# Editing a minibinder against a Pseudomonas PrtN family protein

The target was a pyocin activator PrtN family protein from Pseudomonas.

Target sequence: MSETLDQLRQEWPTAHPTLAAVRERYFSHLGSDRALIRRINSGTIPLKFHRTGGTRQGTAFVYLRDLAEYLDSIQKQAA

Starting binder: MSREAVDAIRDLFGPIRFLVEREARRQLRNASREERRAGMRIADRVLDQFEIDLDRALEEALEEDQ

Backbone model:
Amino acid sequence: MSETLDQLRQEWPTAHPTLAAVRERYFSHLGSDRALIRRINSGTIPLKFHRTGGTRQGTAFVYLRDLAEYLDSIQKQAA
Amino acid sequence: MSREAVDAIRDLFGPIRFLVEREARRQLRNASREERRAGMRIADRVLDQFEIDLDRALEEALEEDQ
């Protein structure tokens, strides 16, 4: 049982918050979703995201499981 | 310092803040409700000041390359 995933499930009302909401919570220094997406695509933020409907105009979202995995990866580097 | 290096450091603050708050909460789980609230307020205040100091230091590091 992942402590991080359990904590995220308590914090978020859905299993897949929008990328915008994730940005506001964890990357609030970034002024746009595009800035966060650039970092994800370049690999500097190894966070997986998806779009509704699989289209370029779909809303970007993140599964809490993948967010928890990313946050845990930061902790392992610090250990 | 390059813009890329500054960005990489800055991007870590949010995740690190989450982990610090989680650890503080874990360390305080046996404290009274009032002590937990006070401890978390202190941790958040320190993290807020750290963010200000971090942004200032990173801006100065960028300016040194000019």
């Amino acid at each position: 049982m992942s402590e991080t995933l359990d904590q995220l499930r308590q914090e978020w009302p859905t299993a897949h918050p929008t990328l915008a909401a994730v940005r506001e919570r964890y990357f609030s220094h970034l002024g746009s979703d595009r800035a966060l997406i650039r970092r994800i695509n370049s690999g500097t933020i190894p966070l997986k995201f998806h779009r509704t409907g699989g289209t370029r105009q779909g809303t970007a979202f993140v599964y809490l499981r993948d967010l928890a995995e990313y946050l845990d990866s930061i902790q392992k580097q610090a250990a | 310092m390059s813009r890329e290096a500054v960005d990489a450091i800055r991007d870590l603050f949010g995740p690190i803040r989450f982990l610090v708050e989680r650890e503080a909460r874990r360390q305080l789980r046996n404290a009274s409700r009032e002590e937990r609230r006070a401890g978390m307020r202190i941790a958040d205040r320190v993290l807020d000041q750290f963010e200000i100091d971090l942004d200032r230091a990173l801006e100065e590091a960028l300016e040194e390359d000019q």

All structures and binding outcomes here were predicted by computer, and none was measured.

## Step 1: R25K

R25K left computed binding about where it was. Arginine and lysine, both long and positively charged, only grazed the target's Q7 from the binder's first helix, so little seemed to be at stake. Binder L12 gained contact with target I74, but the starting design remained the current lead.

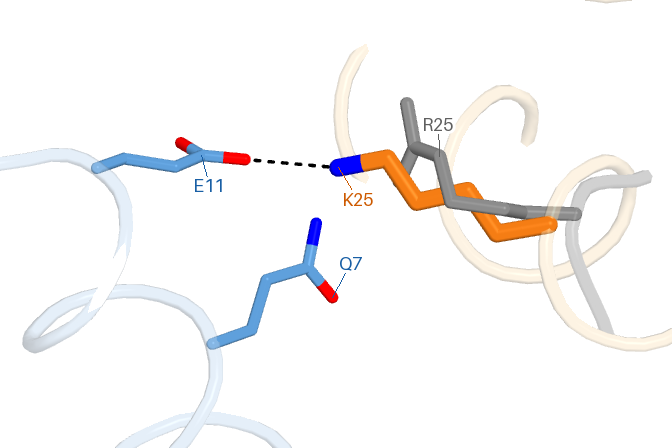
R25K near target Q7 and E11, with the old side chain gray, the new one orange and target residues blue. Only one of the repeated predictions is pictured each time, with dashes for its possible hydrogen bonds; the text goes by what most predictions agree on, which may be fewer bonds.

## Step 2: D11P

D11P was strongly disfavored by the calculation. In the first helix, the aspartate had formed a salt bridge with target R39, hydrogen-bonded to H29 and rested against I45. The variant could not be placed reliably on the target. Proline removes the charge and tends to disrupt helices, and either effect could have mattered.

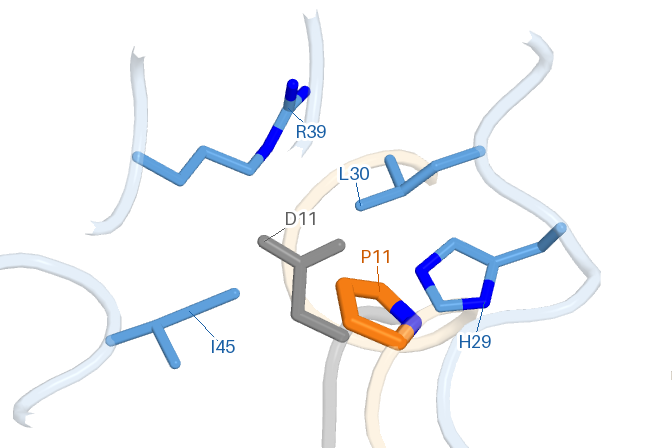
D11P with target H29, L30, R39 and I45.

## Step 3: F18W

With F18W, computed binding went up sharply. The phenylalanine, on the first helix, had nestled among the target's T4, Q7, L8, Y26 and L71. Tryptophan kept those neighbors and added a hydrogen bond to target E11. Its larger ring system carries an NH donor that phenylalanine lacks, which probably suited this partly greasy, partly polar site.

Nearby, binder R22 traded a salt bridge with target D72 for a hydrogen bond to Q7. This variant became the current lead.

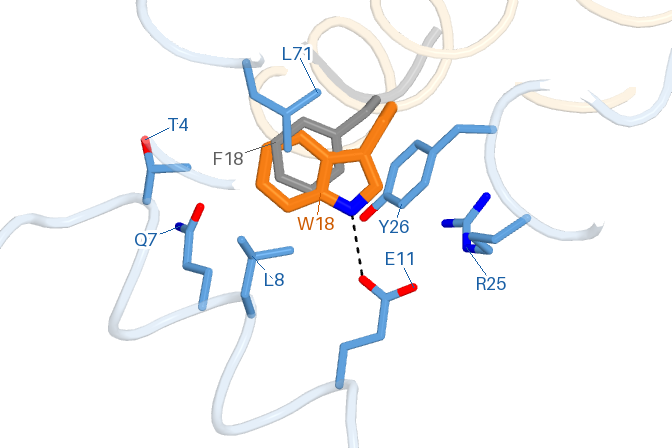
F18W among target T4, Q7, L8, E11, R25, Y26 and L71.

## Step 4: R22A

R22A came out roughly level with the current lead in the prediction. The first-helix arginine had hydrogen-bonded to target T4, Q7 and Q75, whereas alanine hardly reached Q7. Those bonds were apparently dispensable here, or were offset by a new contact between binder L12 and target I74. The edit was not kept.

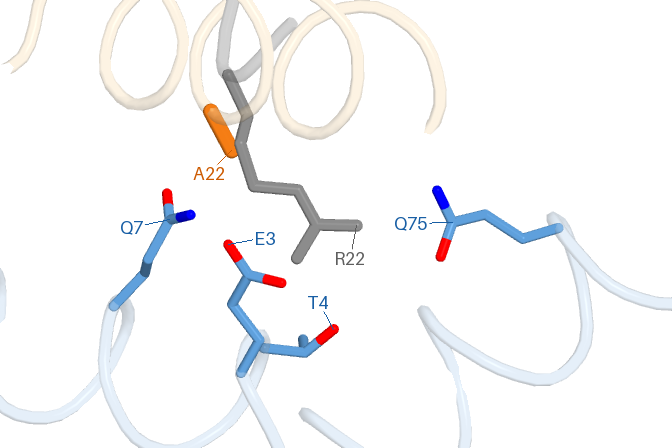
R22A with target E3, T4, Q7 and Q75.

## Step 5: D11F and E21Q

Together, D11F and E21Q fell far behind in the prediction, with no dependable bound arrangement. Phenylalanine could not reproduce the aspartate's polar bonds to target H29 and R39, while binder E21 had only brushed target R25. That made D11F the likelier cause, though neither edit was tested alone.

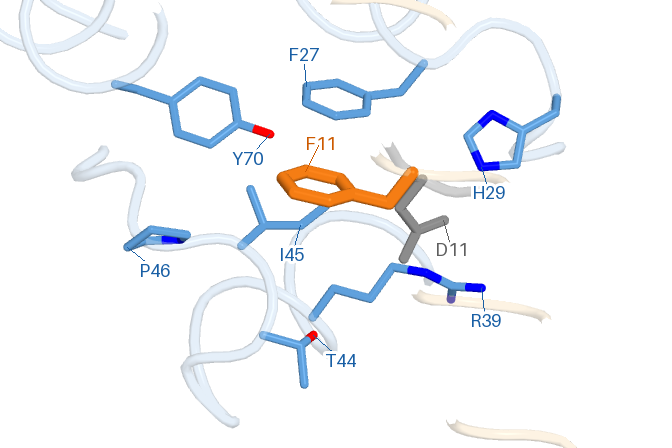
D11F, overlaid on the earlier design's pose, with target F27, H29, R39, T44, I45, P46 and Y70.

## Step 6: E63A

The calculation was essentially indifferent to E63A. This position lay on the binder's second helix, where neither glutamate nor alanine made lasting contact with the target. The current lead stood.

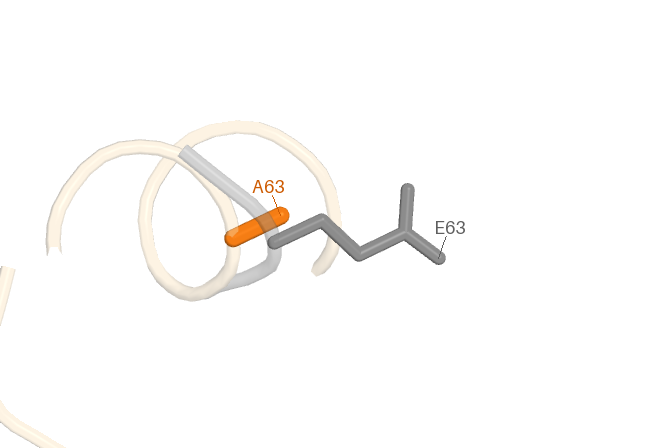
E63A, with no target residue close enough to show.

## Step 7: D11W

D11W sent computed binding steeply down. The aspartate's links to target H29, R39 and I45 gave way to an uncertain placement of the binder. Tryptophan had suited position 18, but this site seemed to call for a small, negatively charged partner for the target's arginine.

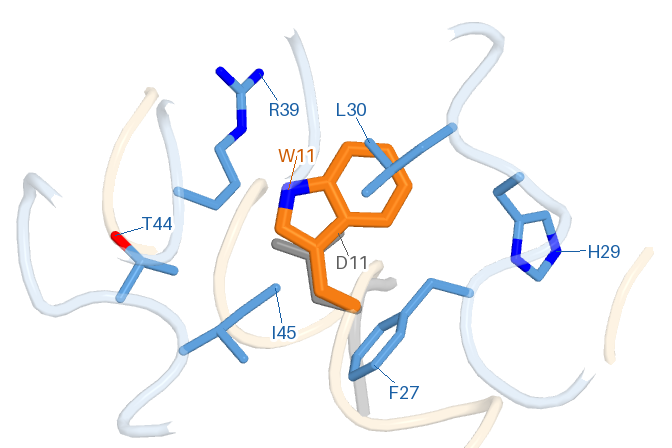
D11W with target F27, H29, L30, R39, T44 and I45.

## Step 8: P15R and L19F

The pair P15R and L19F was heavily disfavored by the calculation. Along the first helix, P15 had lain against target F27 and Y70, and L19 against I74 and Q75. The variant found no convincing fit. A charge among the aromatic rings, extra bulk at position 19, or both could have spoiled this largely hydrophobic patch.

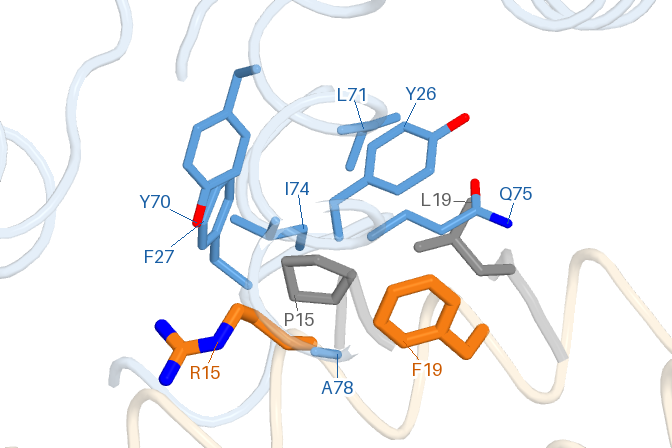
P15R and L19F with target Y26, F27, Y70, L71, I74, Q75 and A78.

## Step 9: E35A and E59T

E35A with E59T came out ahead in the prediction. Both sat on the second helix, without stable target contacts before or after. Binder L12 gained contact with target I74, but that had also happened in steps 1 and 4 without a benefit, so the contacts did not explain the result. Both edits joined F18W in the current lead.

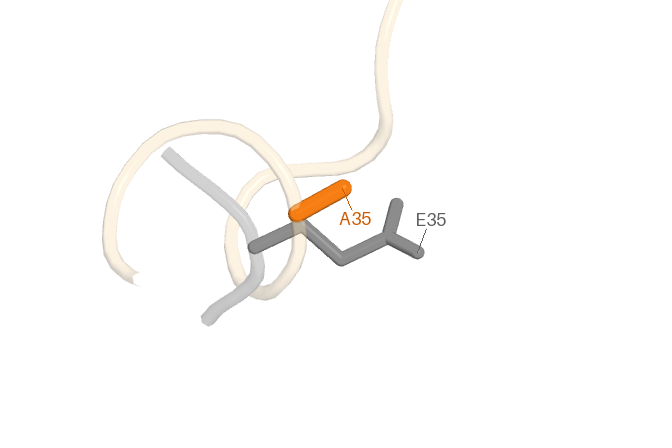
E35A, with no target residue near enough to draw.

## Step 10: R10Q

Computed binding dropped a long way with R10Q. The first-helix arginine had leaned on target H29, which the shorter, neutral glutamine only skimmed. Arginine's long chain and flat end can lie along a histidine ring, so the loss of reach may have mattered, as may the loss of charge.

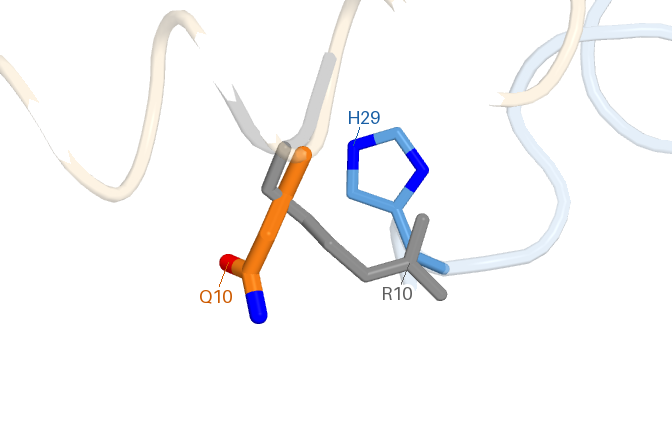
R10Q beside target H29.

## Step 11: S2T

S2T made no appreciable difference to the prediction. In the loop at the binder's start, neither of these similar hydroxyl-bearing residues engaged the target consistently. Serine was retained.

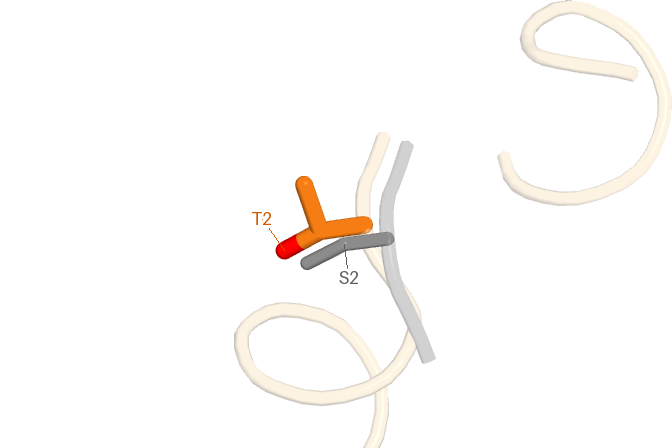
S2T, with no target residue in drawing range.

## Step 12: R3Q and E51W

Combining R3Q and E51W put the design far behind in the prediction. Neither R3 on the first helix nor E51 on the second had held a persistent target contact, yet the variant had no reliable docked position. The contacts offered no explanation.

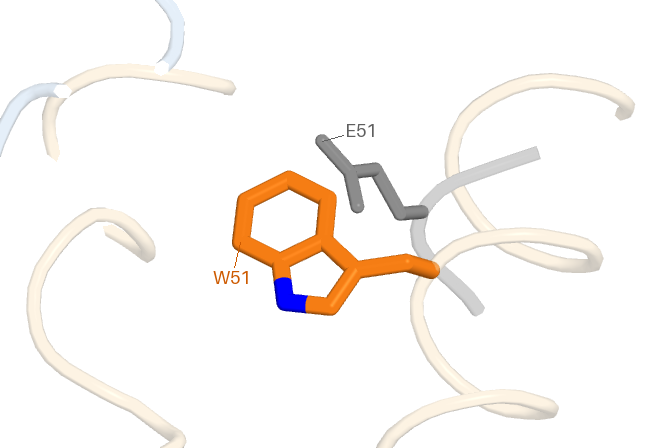
E51W, with no target residue close enough to appear.

## Step 13: R22A and E51W

R22A paired with E51W was disfavored by the calculation. The arginine's hydrogen bonds to target T4, Q7 and Q75 gave way to a backbone bond to Q7. Binder W51 settled against target H29, while binder R10 lost its contact there, suggesting competition for the histidine. New contacts from binder L19 to target L71 and binder E21 to target R25 evidently did not compensate.

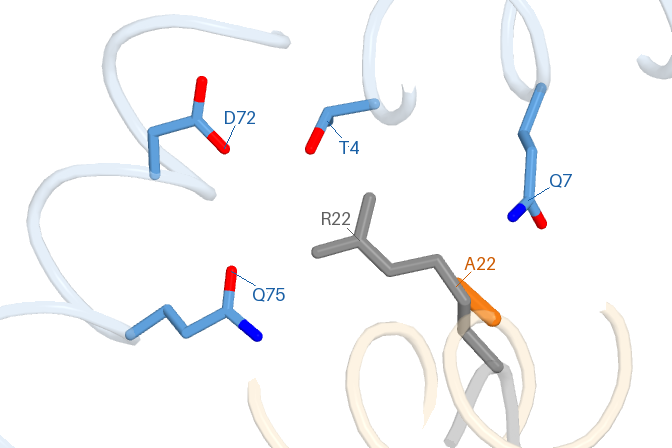
R22A with target T4, Q7, D72 and Q75.

## Step 14: R22A and L62V

With R22A and L62V, computed binding went down. Alanine again offered only a backbone hydrogen bond to target Q7, and binder E21 gained a salt bridge with target R25. Position 62 stayed off the interface, although valine, a poorer helix former than leucine, might have unsettled the second helix.

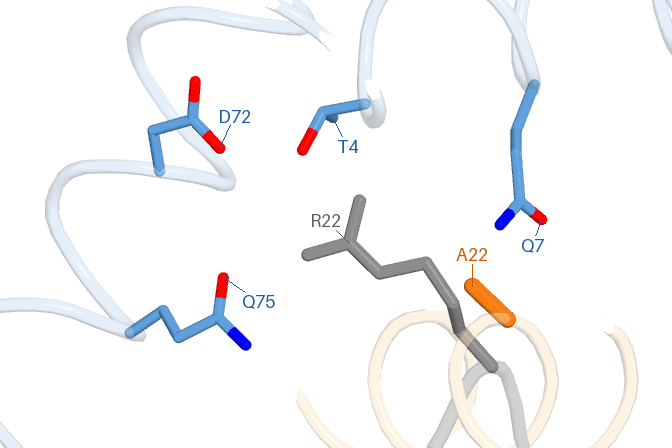
R22A beside target T4, Q7, D72 and Q75.

## Step 15: R22A and D44G

R22A plus D44G came out behind in the prediction. Alanine scarcely met target Q7, though binder L19 gained contact with target L71. Position 44 had no regular target partner, but glycine could have loosened the second helix.

The recurring losses hinted that R22 was useful in the current lead. However, R22A alone had been neutral in an earlier design, so the accompanying edits could not be ruled out.

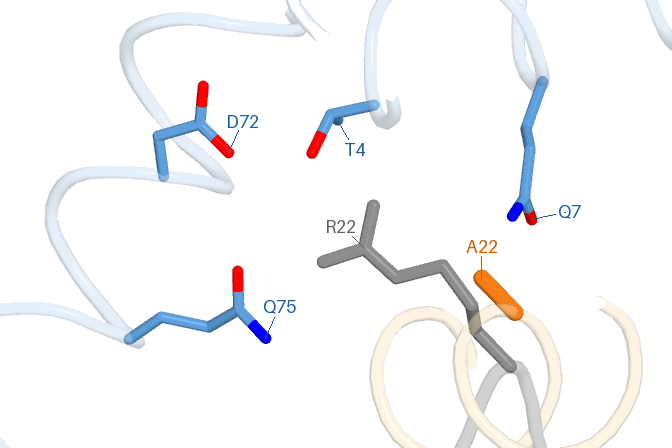
R22A near target T4, Q7, D72 and Q75.

## Step 16: D11E and R22L

D11E and R22L together lowered computed binding greatly, leaving no trustworthy complex. Glutamate kept the charge that had paired with target R39 but lengthened the side chain. Leucine could not supply arginine's hydrogen bonds to target T4, Q7 and Q75. This step alone could not separate the effects.

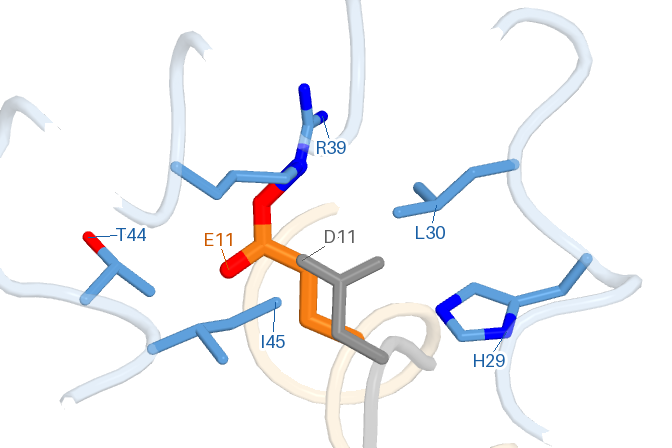
D11E with target H29, L30, R39, T44 and I45.

## Step 17: D11Q and R22H

D11Q with R22H was also strongly disfavored by the calculation, and the binding geometry was unresolved. Glutamine lacked the charge for a salt bridge with target R39, while histidine had less reach than arginine toward target T4, Q7 and Q75. Either could have contributed.

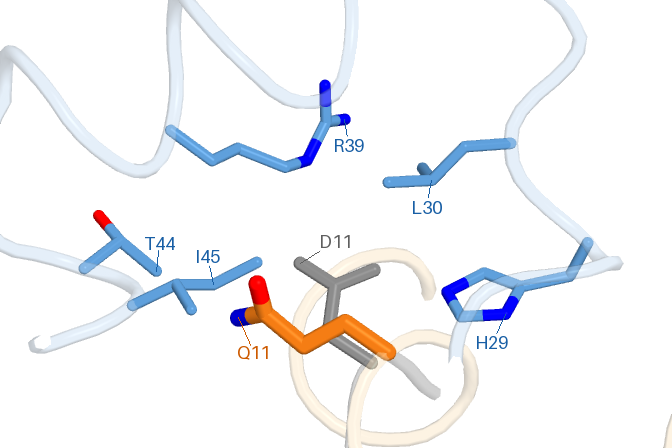
D11Q with target H29, L30, R39, T44 and I45.

## Step 18: D11E

On its own, D11E came out far behind in the prediction. Just one extra methylene left the binder without a well-defined place on the target, so this edit was enough to produce a loss like that in step 16. The aspartate's fit against target H29, R39 and I45 apparently depended on its exact length.

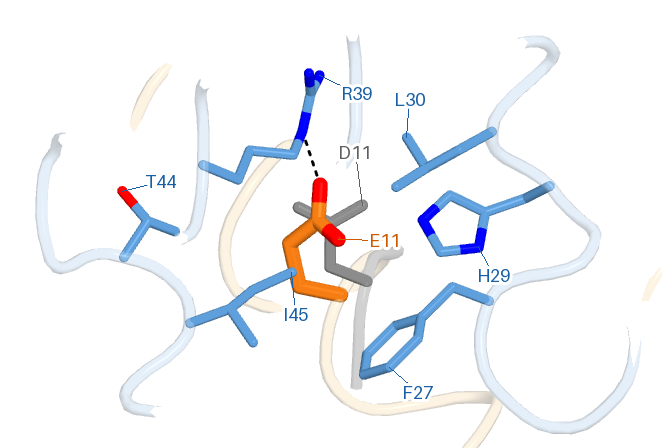
D11E among target F27, H29, L30, R39, T44 and I45.

## The design with F18W, E35A and E59T

The best design overall came from step 9, and its predicted binding was far ahead of the start.

Final binder: MSREAVDAIRDLFGPIRWLVEREARRQLRNASREARRAGMRIADRVLDQFEIDLDRALTEALEEDQ

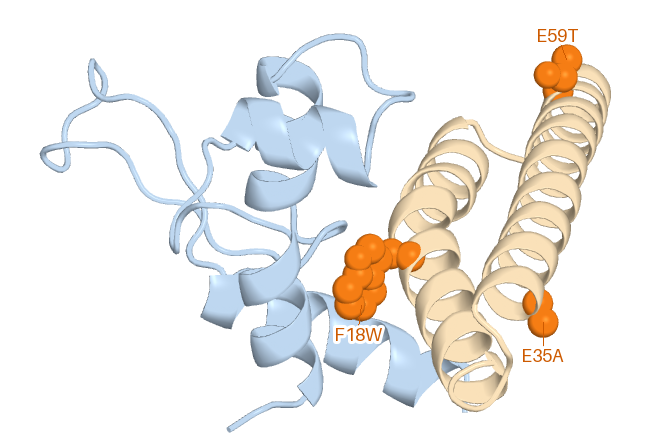
The final complex, with the target pale blue, the binder pale orange and side chains that differ from the start as orange spheres.

## What this target wants from a binder

The predictions favored an interface carried by the binder's first helix. At position 11 they preferred aspartate, short and acidic, against target H29 and R39, with arginine at position 10 also reaching H29. At position 18 they favored tryptophan, which combined broad packing with a hydrogen bond to target E11.

Nonpolar binder residues L12, P15 and L19 covered the target's F27, Y70, I74 and Q75. Salt bridges joined binder D7 to target R39 and binder R26 to target E3, though none of these five binder positions was edited alone. Binder R22 supplied hydrogen bonds that seemed worth keeping, on mixed evidence.

The calculations argued against every tested replacement of binder D11, even glutamate, against shortening R10 to glutamine, and against putting arginine at position 15 together with phenylalanine at position 19.